A leucine on one helix of the target, a postulated decoy of host sigma70 or sigmaS, lay where the two ends of a helical minibinder came together, enclosed by their nonpolar side chains. All structures and binding outcomes described here were predicted by computation, and none came from an assay.

Target sequence: MSRRQNMERWSGVVTSSIKPVATVVKEVVEETPVKTQTIVSLSDEELEHRRRANQIEFDLRIARSYNSKNDDARSRNLQFALTLSDWTSLMSQPTCLYSGKVFSSRGDSPNSRTMERINPMLGYTPENTIAVTKAANSEKSSLDAFMKGSVILPEVKLKLLRKAAYQIEKQLKIKG

Starting binder sequence: MKKFTEEEVQEVWQELMSYLGAYAAVRNSKGNPEMHKRYKKQFREQKKEFEKSMEKVDKYFSKQ

Modelled complex:
Amino acid sequence: MSRRQNMERWSGVVTSSIKPVATVVKEVVEETPVKTQTIVSLSDEELEHRRRANQIEFDLRIARSYNSKNDDARSRNLQFALTLSDWTSLMSQPTCLYSGKVFSSRGDSPNSRTMERINPMLGYTPENTIAVTKAANSEKSSLDAFMKGSVILPEVKLKLLRKAAYQIEKQLKIKG
Amino acid sequence: MKKFTEEEVQEVWQELMSYLGAYAAVRNSKGNPEMHKRYKKQFREQKKEFEKSMEKVDKYFSKQ
């Protein structure tokens, strides 16, 4: 029951405003329903008010998280070189870069959104920041630890990376 | 004369991950033309850095 209620409230707000802001600012709820319906239909004016309210809520959430992360980075002496536009793009990402899973609206879920520094030795820059799930971030951190120090010789790890890089480029068709 | 240390292996790993991240940023920004253009530019720069790293790796193994 409480899980279903949370999903409904979160889905109603997030779904309406989760679309990429730059491309679908006016995700227009189609037109009013057909005239013969007895269920409540929203007028164009009511639909616009709801759209605006949802947009304001989304903007406030983005602004709060942006300020919070900026403050956190400063307290840790990490570079923070993201504009609000950069942050909005990250917050609008529908799926995790590493796992492809849809982000959960619940803050304590393994599929919750987090902003990851790809190279943890660098700060929050546009090229070093991506949106990933909490679970995928944890698995990537385990790979970072493996590369940093293991019983596996550096040369063997380097051979593995060389082969992985070749296969990745081949599969992604990134090579010019 | 340069041998790869543990730190340098980590750097190669991070360059690979940064390269993939830059690619994904391009893919995920198709709905935002301004950001898409910017990320495509950043991806080209990141590709150059990745290629430099892999050239060093390839050269190291060619001496074997």

Mutations were made only in the 64-residue binder, so higher residue numbers always denote the target. Each variant was built from, and compared with, the best design so far, the incumbent.

The first variant changed Arg38 to Ala and Lys47 to Glu, both in the second helix. Arg38 had formed a salt bridge with target Asp86, while Lys47 grazed the target's C-terminus. The variant's predicted affinity decreased sharply. No reliable pose emerged, so loss of the salt bridge remained only a possible cause.

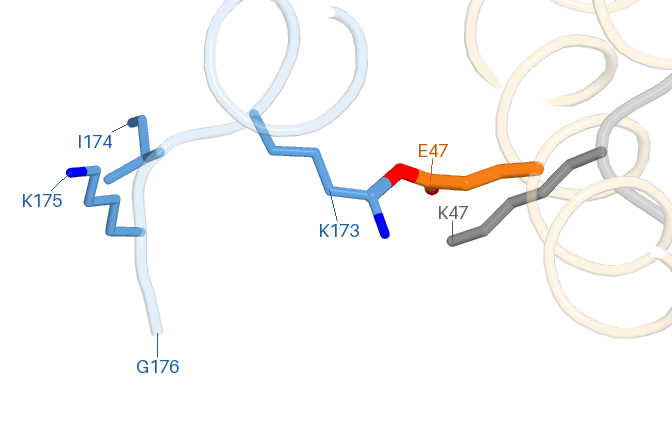
Lys47 to Glu near target Ile174, Lys175 and Gly176, with the old side chain gray, the new one orange and target residues blue. In every panel, a dashed line is a polar contact in that particular model; only those that persist from model to model count as bonds in the text.

Gln10 to Glu altered a first-helix residue resting against target Lys148. With this mutation, modelled affinity increased, and the variant became the incumbent. Glu10 kept the contact, and its negative charge probably suited the lysine better than a neutral amide had.

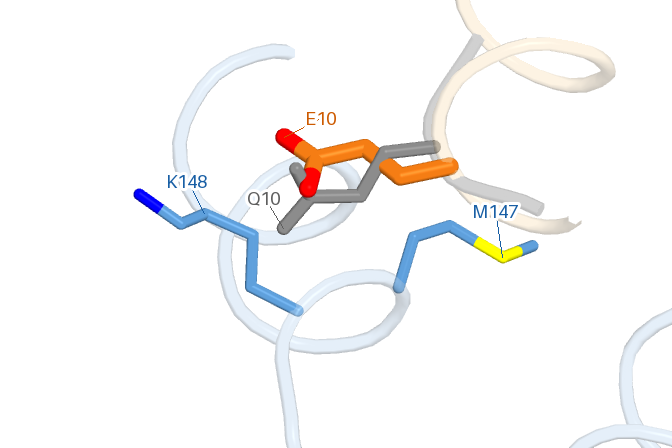
Gln10 to Glu beside target Met147 and Lys148.

Ala22 to Ile and Glu51 to Leu came next; the alanine had no stable partner, and the glutamate touched target Gly176. Introducing them was predicted to lower binding greatly. Ile22 reached Ile118 and Leu51 skimmed Glu169, but binder Leu16, Met17 and Tyr23 lost contacts, suggesting that the first helix fitted less well.

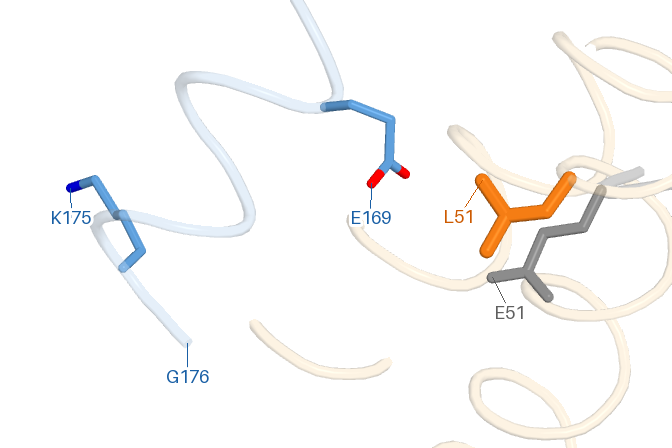
Glu51 to Leu near target Glu169 and Gly176.

Glu6 to Phe and Lys47 to Thr replaced residues that had, respectively, touched target Ser150 and hydrogen-bonded to the Lys175 backbone. This variant's computed affinity fell steeply. Phe6 scarcely reached Gly149 and Thr47 found no lasting partner, so polar contacts were apparently surrendered for little return.

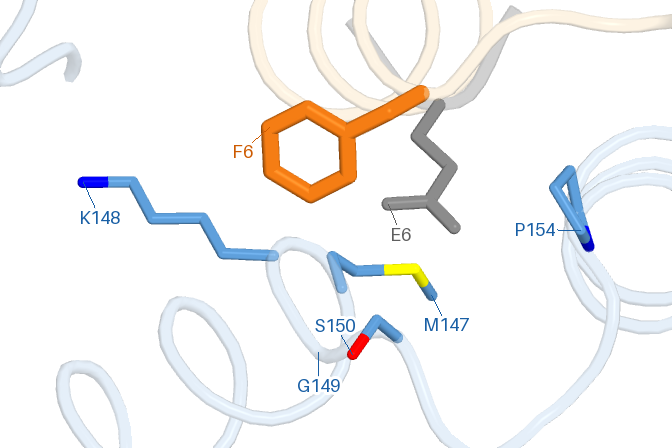
Glu6 to Phe near target Gly149 and Ser150.

Val9 to Ile was paired with Tyr23 to Arg. The valine had nestled among target Pro154, Lys157 and Leu158, and the tyrosine against Leu172 and Ile174. With both changes, affinity was expected to decrease. Ile9 retained only Pro154 and Arg23 only Leu172, so either might have weakened the nonpolar packing.

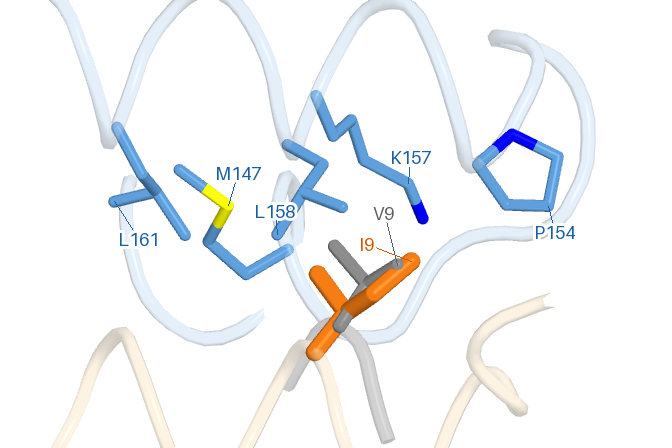
Val9 to Ile near target Pro154, Lys157 and Leu158.

Phe4 to Pro, in the N-terminal loop, and Phe50 to Tyr, in the second helix, altered residues lying against target Leu158 and Ala165, respectively. Introducing them raised predicted binding, and both passed into the incumbent. Pro4 touched Glu155 as well as Leu158, while Tyr50 took over a hydrogen bond to Glu169 from binder Tyr19. A stiffer loop or the new hydroxyl could have helped.

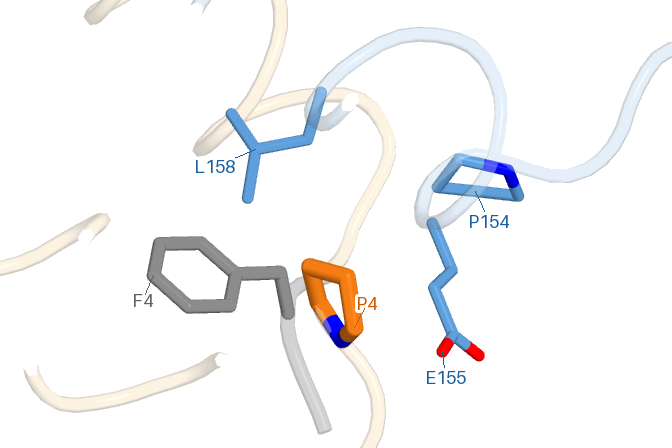
Phe4 to Pro beside target Glu155 and Leu158.

Ala24 to Gly trimmed a residue touching target Leu97, and Tyr50 to Phe removed the hydroxyl bonded to Glu169. The variant's modelled affinity was maintained, and the incumbent stayed. Gly24 nearly lost Leu97, while Phe50 met Ala165 and Glu169. Binder Tyr19 recovered its bond to Glu169, perhaps making the hydroxyl at position 50 dispensable.

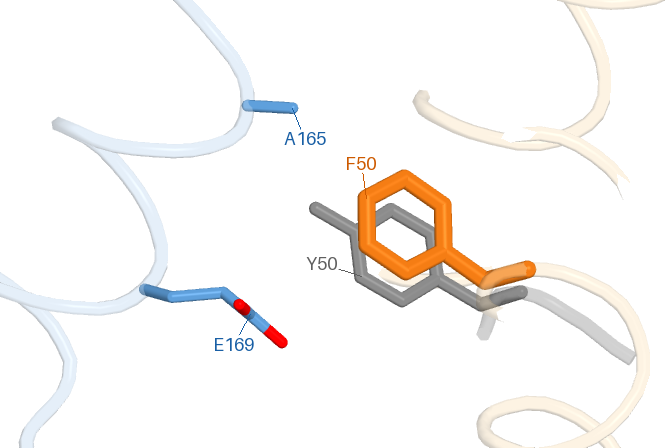
Tyr50 to Phe beside target Ala165 and Glu169.

Glu6 to Gln accompanied Trp13 to Gly. Glu6 had formed a salt bridge with target Lys157; Trp13 had covered Leu143, Met147 and Leu161 and hydrogen-bonded to Asp144. With these mutations, predicted affinity stayed about level, and neither was kept. In a shifted pose, Gln6 bonded to Lys157 and the Met147 backbone, while binder Met17 reached Leu143 and Asp144, possibly compensating for the missing ring.

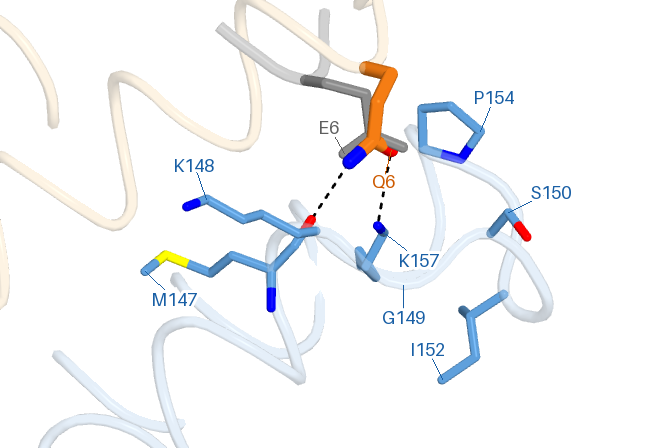
Glu6 to Gln near target Met147 and Lys157.

Met35 to Arg and Val57 to Ala affected opposite ends of the second helix, where Met35 met target Ser85 and Asp86, and Val57 met Leu158 and Arg162. Introducing the pair lowered computed binding. The binder moved, with Arg35 touching Leu90 and bonding to Gln93, and Ala57 keeping only Leu158. The shorter side chain at 57 may have cost useful packing.

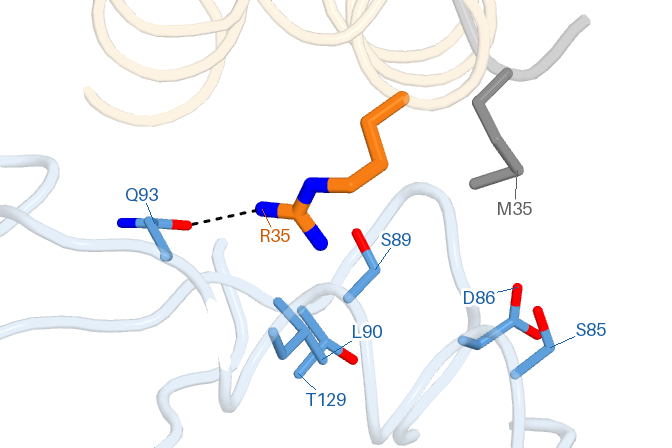
Met35 to Arg near target Asp86, Leu90 and Gln93.

Met35 to Arg was then combined with Gln14 to Ile, replacing a glutamine that had touched target Asn119 and hydrogen-bonded to Asp144. This variant's predicted affinity increased, making it the incumbent. In an altered pose, Ile14 lay against Pro120 and Met121, Arg35 touched Leu90 and bonded to the Thr129 backbone, and binder Ser18 bonded to the Ile118 backbone. Isoleucine plausibly suited this nonpolar stretch of target loop, although neither mutation was tested alone.

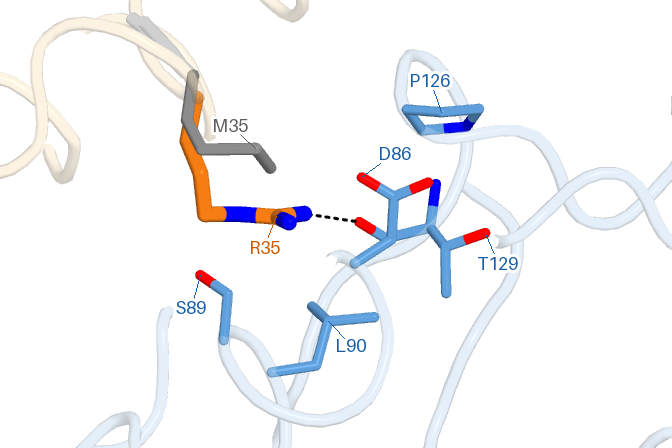
Met35 to Arg near target Leu90 and Thr129, with the old binder superimposed on the new pose.

Arg38 to Ala, made alone, removed a side chain that now lay against target Pro126 and formed a salt bridge with Glu127. With this mutation, affinity was expected to decline. Ala38 still touched Glu127 but could not pair with its charge, a likely cause of the decline; binder Glu6 and Trp13 also lost polar contacts.

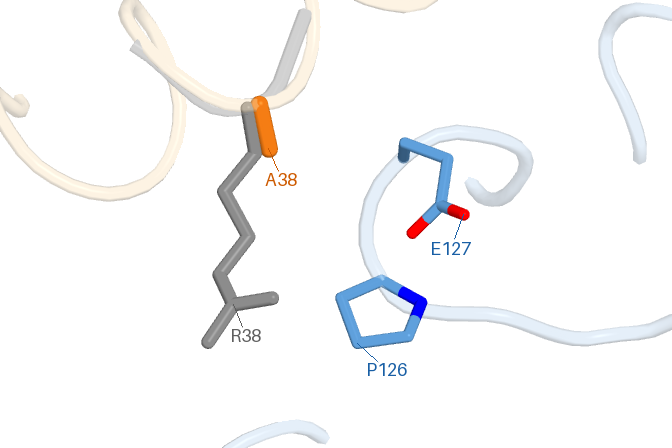
Arg38 to Ala beside target Pro126 and Glu127.

Lys56 to Tyr changed a second-helix residue with no persistent target contact. Introducing it left modelled binding essentially intact, and the incumbent remained. Tyr56 reached Leu158, but the loss of the salt bridge from binder Arg38 may have offset any benefit.

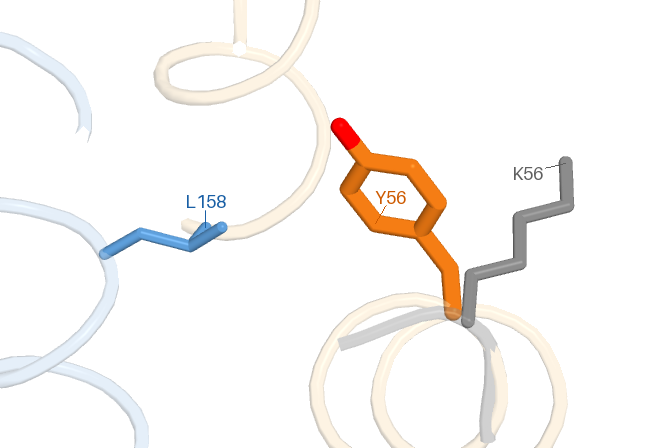
Lys56 to Tyr beside target Leu158.

Ser18 to Leu and Arg38 to Tyr replaced the polar partners of the target's Ile118 backbone and Glu127. The variant's computed affinity dropped severely. The pose changed, with Leu18 against target Asn6 and Ile118, and Tyr38 against target Val13 and bonded to the backbone of target Arg9. These contacts apparently could not replace the lost polar anchors.

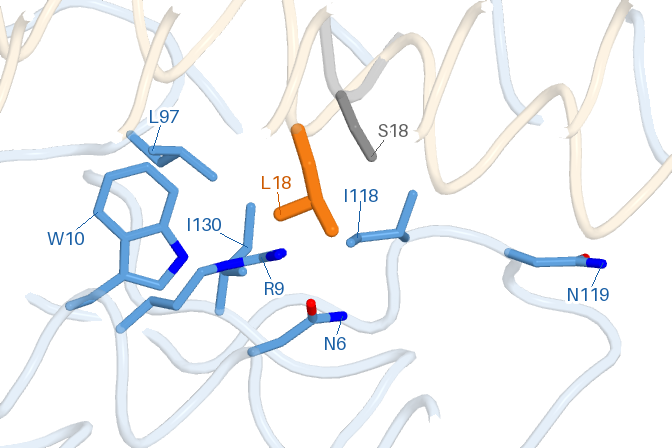
Ser18 to Leu near target Asn6, Ile118 and Asn119.

Glu6 to Gln with Arg38 to Ala removed the charges paired with target Lys157 and Glu127. With both neutralized, predicted affinity decreased. Gln6 hydrogen-bonded to Lys157 and the Met147 backbone, whereas Ala38 had no steady partner. Since Arg38 to Ala had been unfavorable alone, it was the likelier cause.

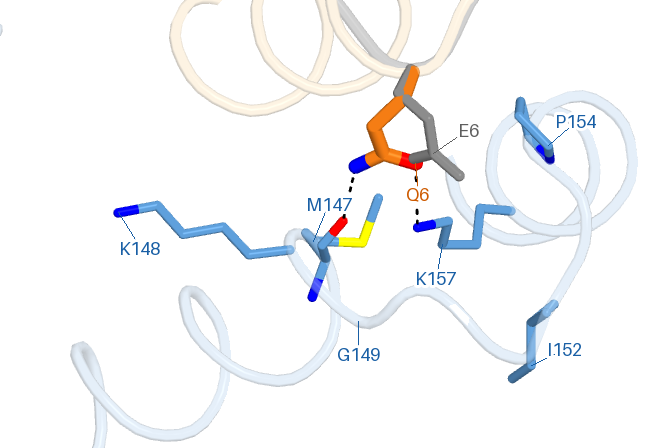
Glu6 to Gln near target Met147, Pro154 and Lys157.

Trp13 to Phe and Arg38 to Lys altered the ring bonded to target Asp144 and the charge paired with Glu127. Introducing them was predicted to weaken binding greatly. Phe13 kept the nonpolar contacts but not the hydrogen bond, Lys38 disengaged, and the shifted binder lost the loop contacts gained by Ile14. Lysine seemed a poor substitute for arginine, though its share of the loss was not isolated.

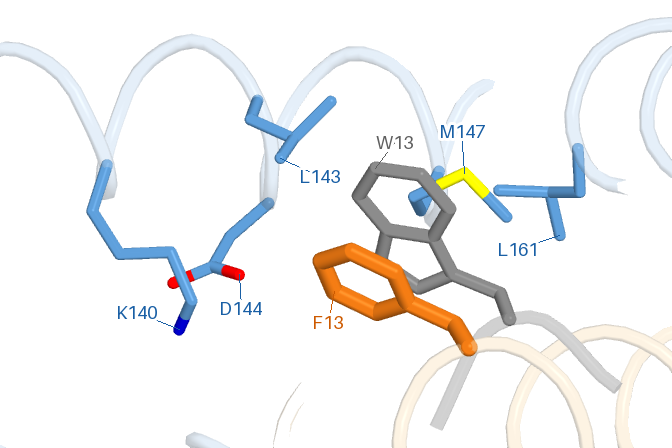
Trp13 to Phe among target Leu143, Asp144, Met147 and Leu161.

Glu6 to Gln, at the salt bridge to target Lys157, was joined by Glu11 to Met, at a position without steady contact. The variant's modelled affinity was maintained, and it was not adopted. Met11 remained unengaged, and hydrogen bonds from Gln6 to Lys157 and the Met147 backbone probably stood in for the salt bridge.

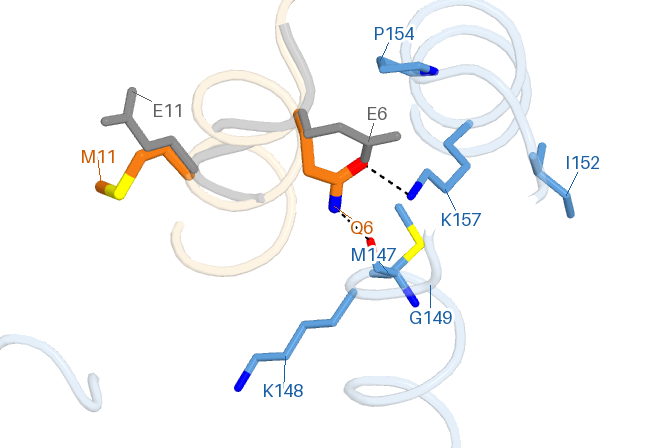
Glu6 to Gln and Glu11 to Met, with target Met147 and Lys157.

Glu6 to Gln and Trp13 to Gly were repeated on the newer incumbent, where the original residues still engaged target Lys157 and the patch around Met147. With this pair, computed affinity held roughly steady, leaving the incumbent in place. Gly13 made little contact, but Gln6 bonded to Lys157 and the Met147 and Gly149 backbones, and binder Met17 again reached Leu143, perhaps in compensation.

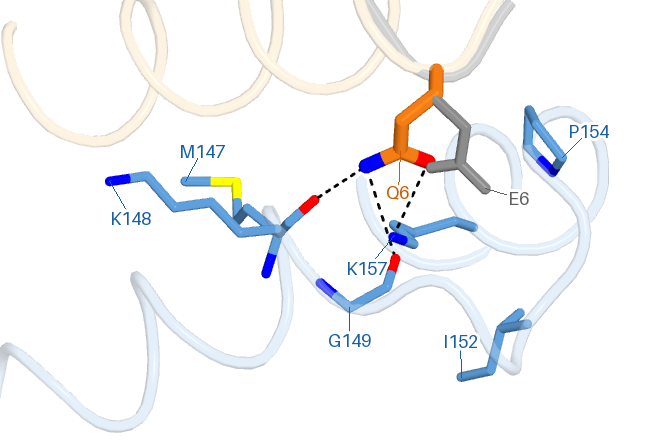
Glu6 to Gln near target Met147, Gly149 and Lys157.

Glu6 to Gln was also tried with Val57 to Ala, changing the partner of target Lys157 and a residue set against Leu158 and Arg162. Introducing both lowered predicted binding. Gln6 made its usual hydrogen bonds, while Ala57 lost Arg162 and binder Tyr60 lost Glu155. Both variants containing Ala57 had declined, suggesting that valine's bulk mattered.

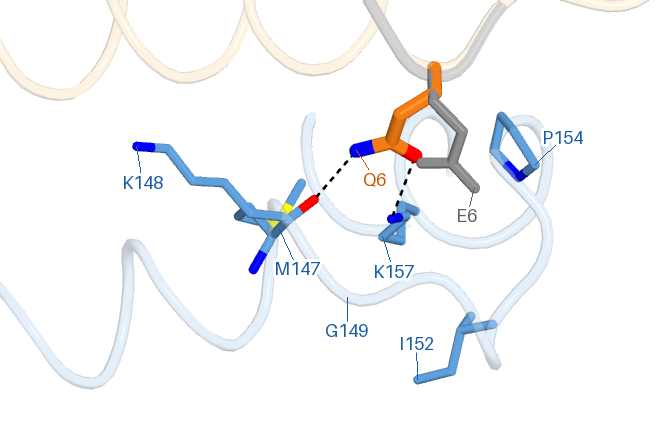
Glu6 to Gln beside target Met147, Pro154 and Lys157.

The best design overall carried Phe4 to Pro, Gln10 to Glu, Gln14 to Ile, Met35 to Arg and Phe50 to Tyr. It was predicted to bind far better than the starting design, with a confidently modelled interface.

Final binder sequence: MKKPTEEEVEEVWIELMSYLGAYAAVRNSKGNPERHKRYKKQFREQKKEYEKSMEKVDKYFSKQ

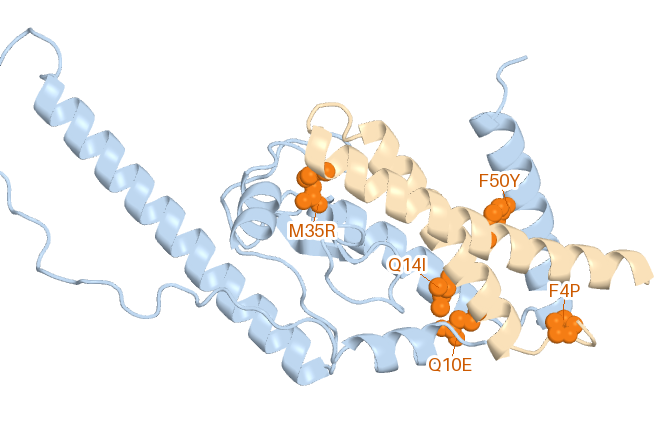
The final complex, with the target pale blue, the binder pale orange and side chains differing from the start as orange spheres.

The predictions favored nonpolar packing around target Leu158, supplied by binder Pro4, Val9, Val12, Val57 and Phe61, with complementary charges nearby. The clearest evidence, from single mutations, supported glutamate at 10, which ultimately formed a salt bridge with target Lys148, and arginine at 38, opposite Glu127. Nonpolar Ile14 against Pro120 and Met121, and Arg35 reaching the Thr129 backbone, were favored as a pair.

Position 6 accepted glutamate or glutamine, and position 50 tyrosine or phenylalanine. Trp13, despite its extensive contacts, could give way to glycine, at least alongside Gln6. The predictions disfavored replacing Arg38 and, on the weaker evidence of paired mutations, shrinking Val57, disturbing the packing of Val9 and Tyr23, or placing bulky nonpolar side chains at binder positions 6, 18 and 22.